The target is a DsrE family protein from Desulfosarcina variabilis.

Target sequence: MSSSIPNRLTIVWSSADRGIAKTMVFMYATNARLEGWWDDVTVLIWGPSARLAARDPKIQTHMAHMQDAGVNLMASKRCADDYGVASALEEQGVKVVYSEAYLTEIIKSGEKLITF

Starting nanobody, numbered sequentially along the chain: QVQLVESGGGVVQPGRSLRLSCAASGSISSIVQMGWYRQAPGKQRELVASIQIRNGNTNYADSVKGRFTISRDNSKNTMYLQMNSLKPEDTAVYYCYALVPIRSGGEIVGVIRYWGQGTQVTVSS

Predicted starting complex, target first:
């Protein structure tokens, strides 16, 4: 297949720890986008983080700041449905999708992926 | 400080084109992103298009993709929004914006958002 790998970063945000979210996920995603280190930055909400994103107003403020910087927010639909938060995430502009095929394509393509 | 002045709005028929301009002045070397928001009556302000200053990467709302093109003239510190195939749904006040990072120890810890005054675009038959 092509040797040309898109200059794109996917961050899987799984932890419900607010400190990890703020200092590792939100700050890096925003800075990576604003510094121009990556052409595209996507944060995929997958795990207990979905409940945190749907319920915590301070977390939601950080999510809005990421979106303003051009970071794409996605969430696992299966995970969001299991927590009952899909509608809340969609109201915040998070694209809620079945993410398994998407992640498989990223991993197989050689695009960069990091999990917190 | 950054100042932004928009121009190019107006009234046009559906299917026609307009080109918006946003001239930036002041401390412009600090700008990392510029773009356009729009606000129709009774609706929330929505992102239309943005451009990263360093690498030229663009982002577009789905509703305008393929019809609108954002670009920049570095020599004149002016950003443009070319709006083709205009629809009545595009009727809104269009606001230019610029992001300036707040840095601490070389890291971005926040952003200051500067806004233009807005320019009206009306698409009606």
């Amino acid at each position: 297949m092509s040797s040309s790998i898109p200059n794109r970063l996917t961050i899987v945000w799984s932890s419900a720890d607010r400190g990890i979210a703020k200092t590792m996920v939100f700050m890096y995603a925003t800075n990576a986008r604003l510094e121009g280190w990556w052409d595209d930055v996507t944060v995929l909400i997958w795990g207990p983080s979905a409940r945190l994103a749907a319920r915590d107003p301070k977390i939601q403020t950080h999510m809005a700041h990421m979106q303003d910087a051009g970071v794409n927010l996605m969430a696992s639909k299966r995970c969001a449905d299991d927590y009952g938060v899909a509608s809340a995430l969609e109201e915040q502009g998070v694209k809620v999708v079945y993410s398994e095929a998407y992640l498989t394509e990223i991993i197989k393509s050689g695009e960069k992926l990091i999990t917190f | 400080q950054v100042q932004l002045v928009e121009s190019g709005g107006g009234v046009v028929q559906p299917g026609r084109s307009l080109r918006l301009s946003c001239a930036a002045s002041g401390s412009i070397s600090s700008i990392v992103q510029m773009g356009w928001y729009r606000q129709a009556p009774g609706k929330q302000r929505e992102l239309v298009a943005s451009i990263q200053i360093r690498n030229g990467n663009t982002n577009y709302a789905d509703s305008v993709k393929g019809r609108f093109t954002i670009s920049r003239d570095n020599s004149k510190n002016t950003m443009y929004l070319q709006m083709n195939s205009l629809k009545p749904e595009d009727t809104a006040v269009y606001y230019c914006y610029a992001l300036v990072p707040i840095r601490s120890g070389g890291e971005i810890v926040g952003v200051i958002r500067y806004w233009g005054q807005g320019t009206q675009v009306t698409v009606s038959s």

All structures and outcomes here come from a structure prediction model, and real binding may differ.

The first variant, R54F, is predicted to bind worse than the starting design, which serves as the reference. In the binder's CDR2, R54 donates a hydrogen bond to the backbone of target E35. Phenylalanine has no side-chain donor, and the model cannot place the variant with confidence, so the lost bond is a plausible cause. R54 stays.

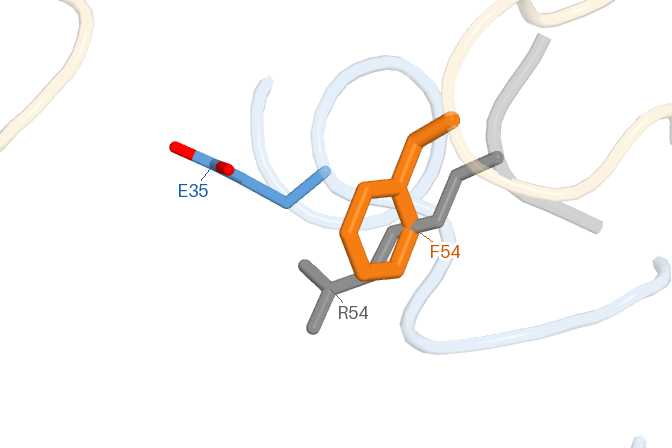
R54F beside target E35, with the old side chain in gray, the new one in orange and the target's residues in blue. The close-ups each come from a single predicted structure, whose polar contacts are dashed; the text goes by what most predictions agree on, which may be fewer bonds.

E107L ranks higher and becomes the reference. This CDR3 position lies at the fringe of the interface: the glutamate only grazes target M27, and the leucine only grazes target N31. Elsewhere, binder Q52 gains a contact with target L34. The substitution may help the binder settle against the helix carrying these target residues, but such faint contacts at 107 do not explain the gain.

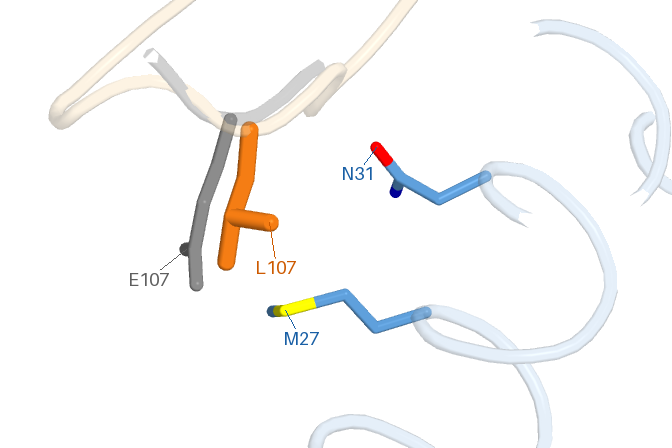
E107L with target M27 and N31.

With N57R, in CDR2, the ranking is essentially unchanged. The asparagine rests against target D39 and hydrogen bonds to it. The arginine also lies against D39, bonds to its backbone and forms a salt bridge with target D40, but it brings its positive charge close to target R33. Attraction and repulsion may cancel, and the substitution is not kept.

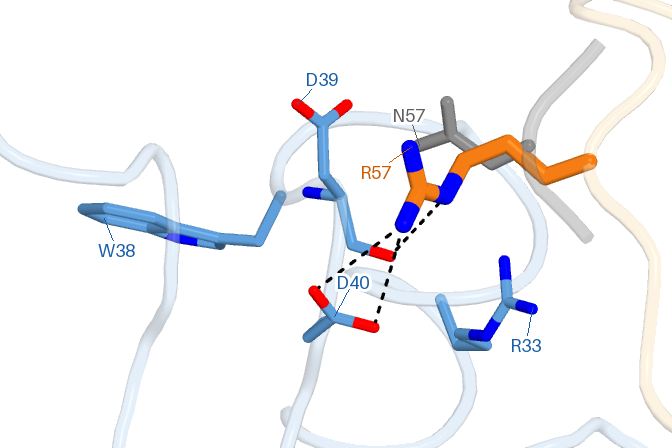
N57R with target R33, W38, D39 and D40.

V32A+N55D is predicted to impair binding. In the reference, V32 of CDR1 makes a hydrophobic contact with target L34, while N55 of CDR2 brushes target G36 and D39. The variant has no reliable placement. Alanine may be too short to reach L34, and aspartate may be repelled by D39, but the two effects cannot be separated. Both substitutions are dropped.

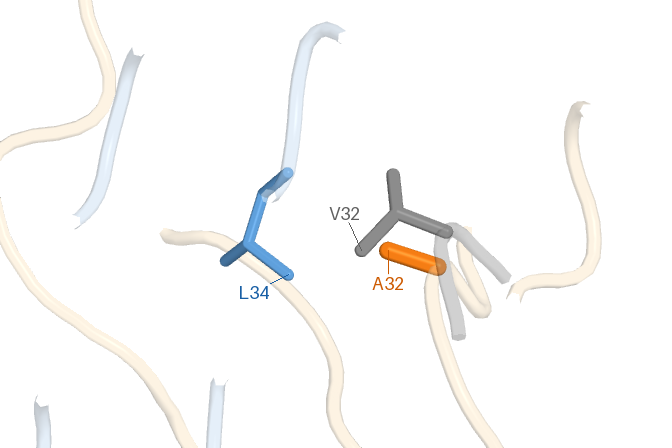
V32A with target L34.

The variant L107G ranks lower, and the reference keeps its leucine. That side chain makes only a glancing contact with target N31, which hardly accounts for the model's failure to settle on a complex without it. One possibility is that glycine, with its greater backbone freedom, loosens CDR3 right beside binder I108, whose backbone hydrogen bonds to N31.

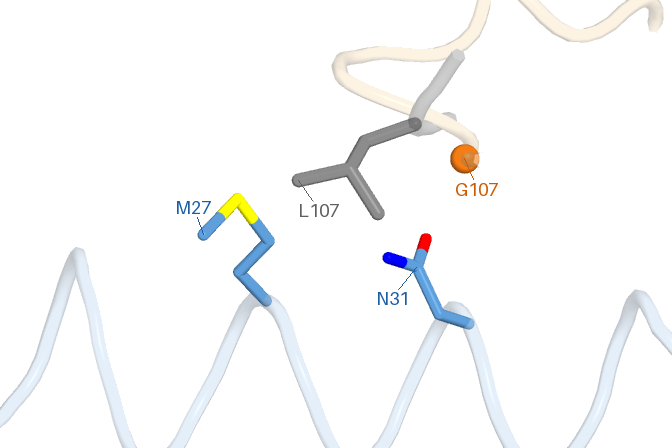
L107G with target M27 and N31.

R103F+I108M is predicted to bind far worse and is discarded. Both positions are in CDR3. R103 forms a salt bridge with target E35, and I108 sits against target L34 and E35 while its backbone bonds to target N31. Phenylalanine cannot pair with a carboxylate, and flexible methionine may fit less snugly than branched isoleucine. No dependable binding geometry emerges, and either substitution could be responsible.

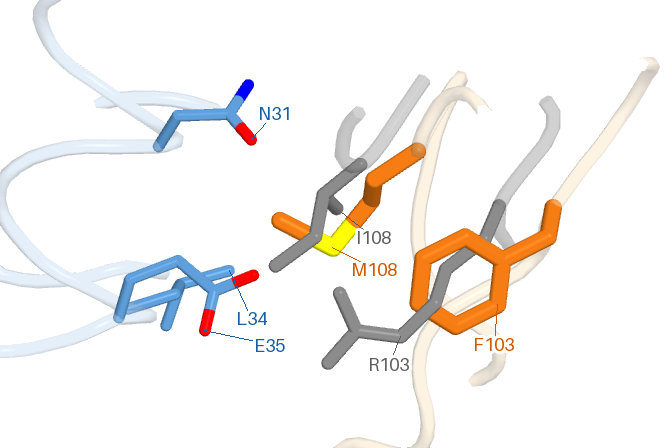
R103F+I108M laid onto the earlier design's pose, with target N31, L34 and E35.

N55T+L107F ranks level with the reference. Binder N55 skims target G36 and D39, and threonine retains only the light touch on G36. At 107, phenylalanine lies against target M27, where leucine had merely brushed target N31. An aromatic ring is a reasonable partner for methionine, yet the pair of substitutions brings no net gain and is not carried forward.

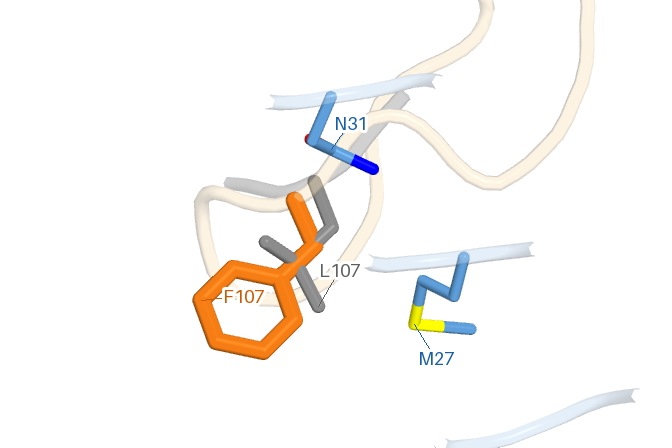
L107F with target M27 and N31.

For N55S+Y97T, predicted binding is again about the same. Binder N55 has only marginal contact with target G36 and D39, as does Y97, at the base of CDR3, with target D68. Neither smaller replacement keeps a persistent contact with the target. Both positions therefore seem to contribute little in this reference, which stays as it is.

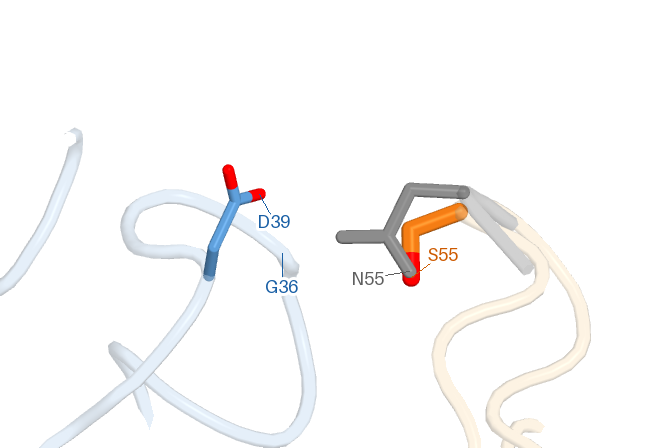
N55S with target G36 and D39.

S50L+N57R is predicted to boost binding and becomes the new reference. In CDR2, S50 just reaches target R33, and leucine adds a light contact with target G70. R57 lies against target D39 without the hydrogen bond that asparagine made. The larger changes are nearby: binder Q52 gives up its contact with target L34, and both Q52 and binder N59 now hydrogen bond to target R33.

Since N57R alone made no difference, the gain points to S50L, either by itself or in concert with the arginine. The bulkier leucine may shift how CDR2 meets the target.

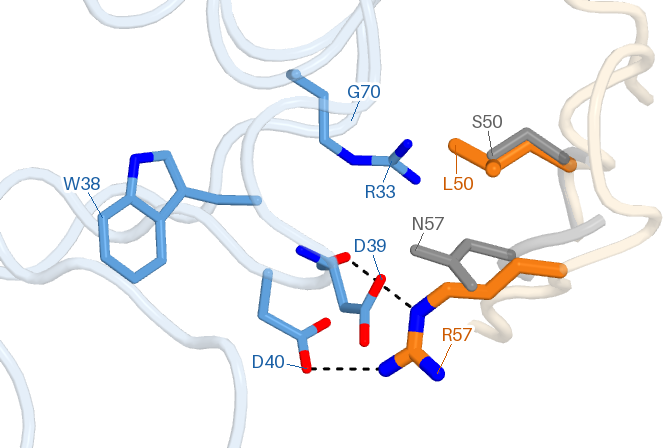
S50L+N57R with target R33, W38, D39, D40 and G70.

L99I+R103L ranks far lower, so neither substitution is kept. L99 in CDR3 lightly touches target L34, D68 and A69, and R103 supplies the salt bridge to target E35. The model finds no convincing complex for the variant. This is another large loss in which a hydrophobic residue replaces R103, which suggests that the charge pair matters, although a second substitution accompanies it each time.

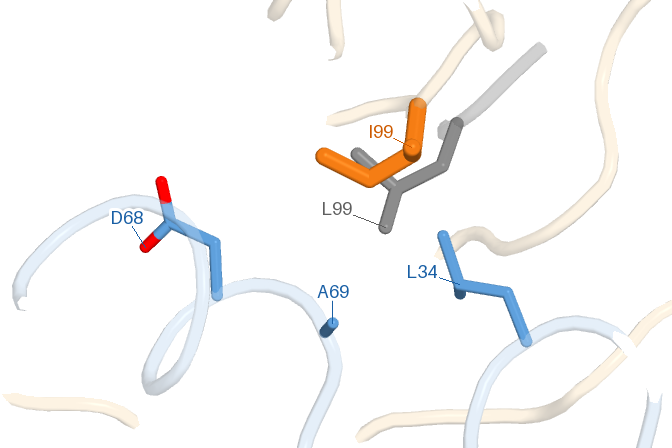
L99I with target L34, D68 and A69.

L107E+I112V leaves the ranking about where it was, and the reference stands. Binder L107 grazes target N31 and W37, whereas the restored glutamate holds no lasting contact. Position 112, also in CDR3, stays clear of the target with either side chain. Binder I108 loses its contact with target L34 at no evident net cost. The earlier advantage of leucine over glutamate at 107 may thus depend on the surrounding sequence, or be masked here by I112V.

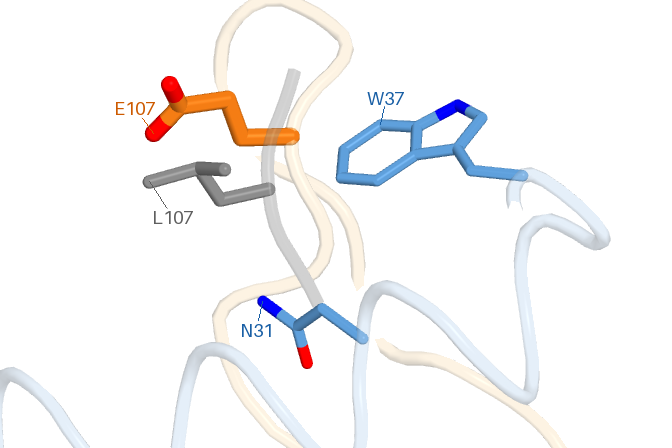
L107E with target N31 and W37.

The variant R57N+N59E is predicted to diminish binding. Asparagine at binder position 57 regains its hydrogen bond to target D39. At 59, glutamate turns a hydrogen bond with target R33 into a salt bridge, but also comes close to the negative charge of target D40. Binder Q52 loses its bond to target R33, and both it and binder Q33 gain bonds to the backbone of target A69.

Repulsion from D40, perhaps made worse by removing the positive charge at 57, may outweigh these gains. The reference keeps R57 and N59.

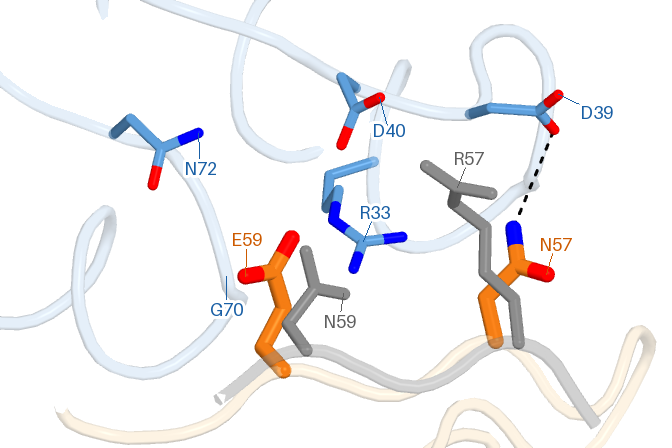
R57N+N59E with target R33, D39, D40, G70 and N72.

Q33R+R57N ranks far worse and is set aside. Binder Q33, in CDR1, lies against target L34 and hydrogen bonds to the backbone of target D68, while binder R57 rests on target D39. The variant cannot be positioned with any certainty. Asparagine at 57 was tolerated in earlier references, so suspicion falls on the new arginine, which would put a long, charged side chain beside hydrophobic L34. This variant does not isolate that effect, however.

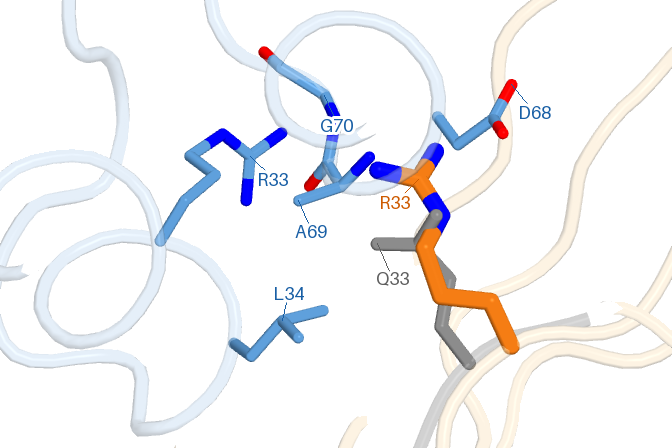
Q33R with target R33, L34, D68, A69 and G70.

Q52E is predicted to bind worse. The binder's glutamine lies along target R33 and hydrogen bonds to both its side chain and its backbone. Glutamate replaces these interactions with a salt bridge. Meanwhile, binder N59 loses its bond to target R33, and binder R57 ends up near that same positive charge. New contacts from binder R54 to target G36 and from binder R113 to target H65 do not make up the difference.

A charge at this position may cost more in lost solvation and disturbed neighbors than the salt bridge returns. Q52 is retained.

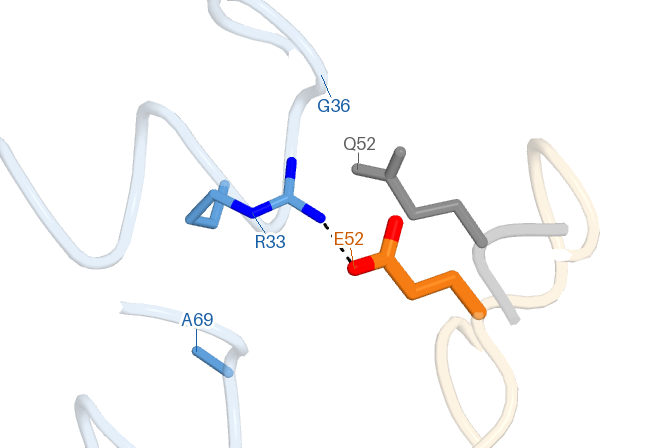
Q52E with target R33, G36 and A69.

With I108L, the design ranks far lower. The binder's isoleucine fits against target N31, L34 and E35, and its backbone hydrogen bonds to N31. Leucine keeps only a packing contact with N31. The two side chains have the same size and similar hydrophobicity, so the difference probably lies in shape: branching next to the backbone may both fill this site and hold the loop in position for the hydrogen bond. I108 stays.

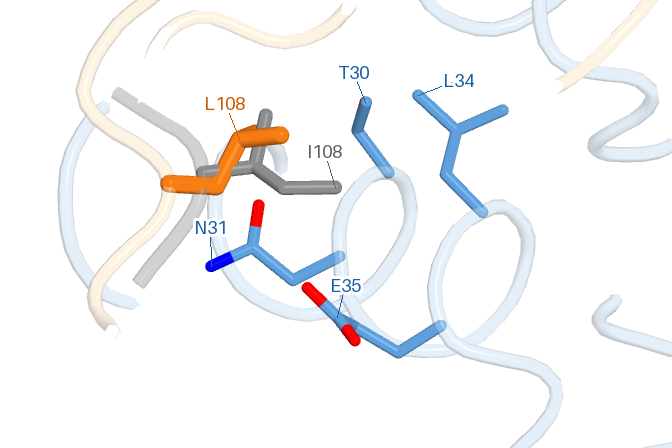
I108L with target T30, N31, L34 and E35.

Q33L+Q52L is predicted to improve binding and takes over as the reference. At binder position 33, leucine gives up the hydrogen bond to the backbone of target D68, keeps the contact with target L34 and adds one with target A69. At 52, leucine abandons the bonds to target R33 and also settles against L34. Binder V32 gains a contact with L34 too, and binder R113 forms a hydrogen bond to target H65.

The CDR1 and CDR2 side chains now form a hydrophobic cluster around L34. Burying that surface plausibly repays the lost hydrogen bonds, though neither substitution can be credited separately.

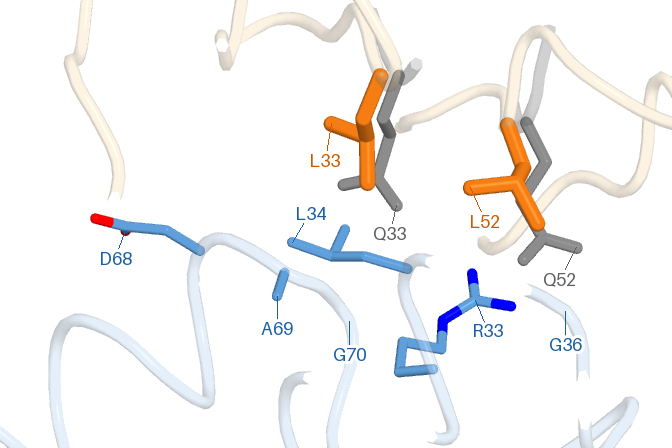
Q33L+Q52L with target R33, L34, G36, D68, A69 and G70.

I28V ranks about the same as the reference and is not adopted. This CDR1 position makes no sustained contact with the target as either isoleucine or valine, so little effect is expected from trimming a methyl group.

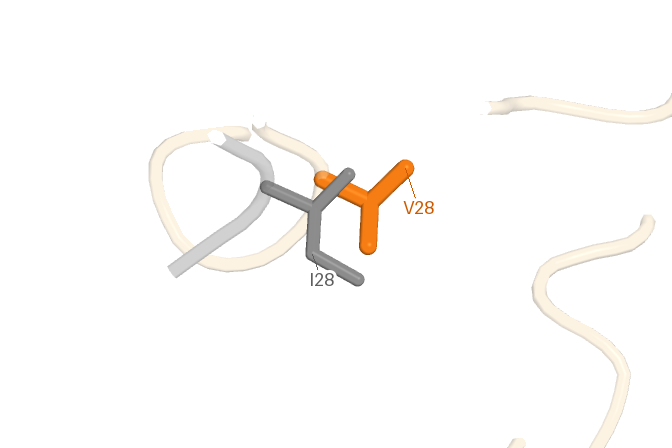
I28V, with no target residue close enough to be drawn.

The best design overall carries Q33L+S50L+Q52L+N57R+E107L. It ranks far better than the starting nanobody, and its interface is predicted with moderate confidence.

Final sequence: QVQLVESGGGVVQPGRSLRLSCAASGSISSIVLMGWYRQAPGKQRELVALILIRNGRTNYADSVKGRFTISRDNSKNTMYLQMNSLKPEDTAVYYCYALVPIRSGGLIVGVIRYWGQGTQVTVSS

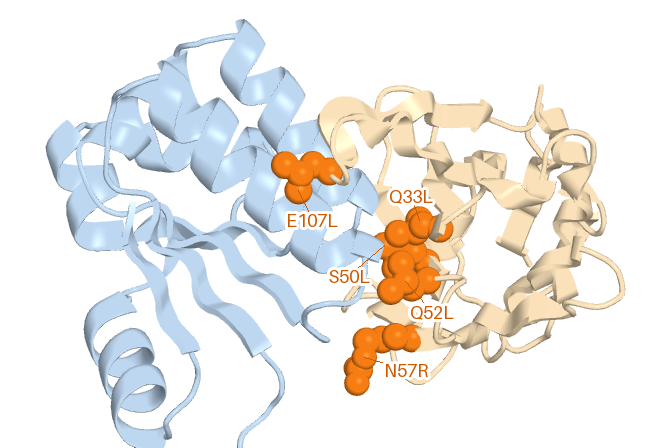
The whole final complex, with the target in pale blue, the binder in pale orange and the side chains that differ from the start as orange spheres.

Against this target, the predictions favor a hydrophobic center on target L34 and A69. Binder V32, L33, L52 and I108 surround L34, while binder L33 and L99 cover A69. Aliphatic side chains suit this patch, and shape matters most clearly at 108, where isoleucine also supports a backbone hydrogen bond to target N31. Leucine at binder position 50 is favored alongside R57.

Around that center, the predictions favor positive charges and hydrogen bond donors facing the target's acidic residues. Binder R103 pairs with target E35, and binder R54 bonds to the backbone of the same residue. Binder R57 forms a salt bridge with target D39, although arginine there brought no gain alone. Target D68 is held by binder R113, framework Y37 and the more dispensable Y97, with R113 also reaching target H65. Neutral N59 on the binder suits target R33.

The predictions argue against phenylalanine at binder position 54, glutamate at 52, glycine at 107 and even the conservative leucine at 108. With less certainty, because these substitutions came in pairs, they also disfavor hydrophobic replacements for R103, arginine at 33, alanine at 32, and acids at 55 or 59 near target D39 and D40. Binder positions 28, 55 and 112 appear to tolerate conservative, uncharged substitutions, and 107 accepts several larger side chains. A new salt bridge is not enough to improve the ranking, particularly where target R33, D39 and D40 put opposite charges close together.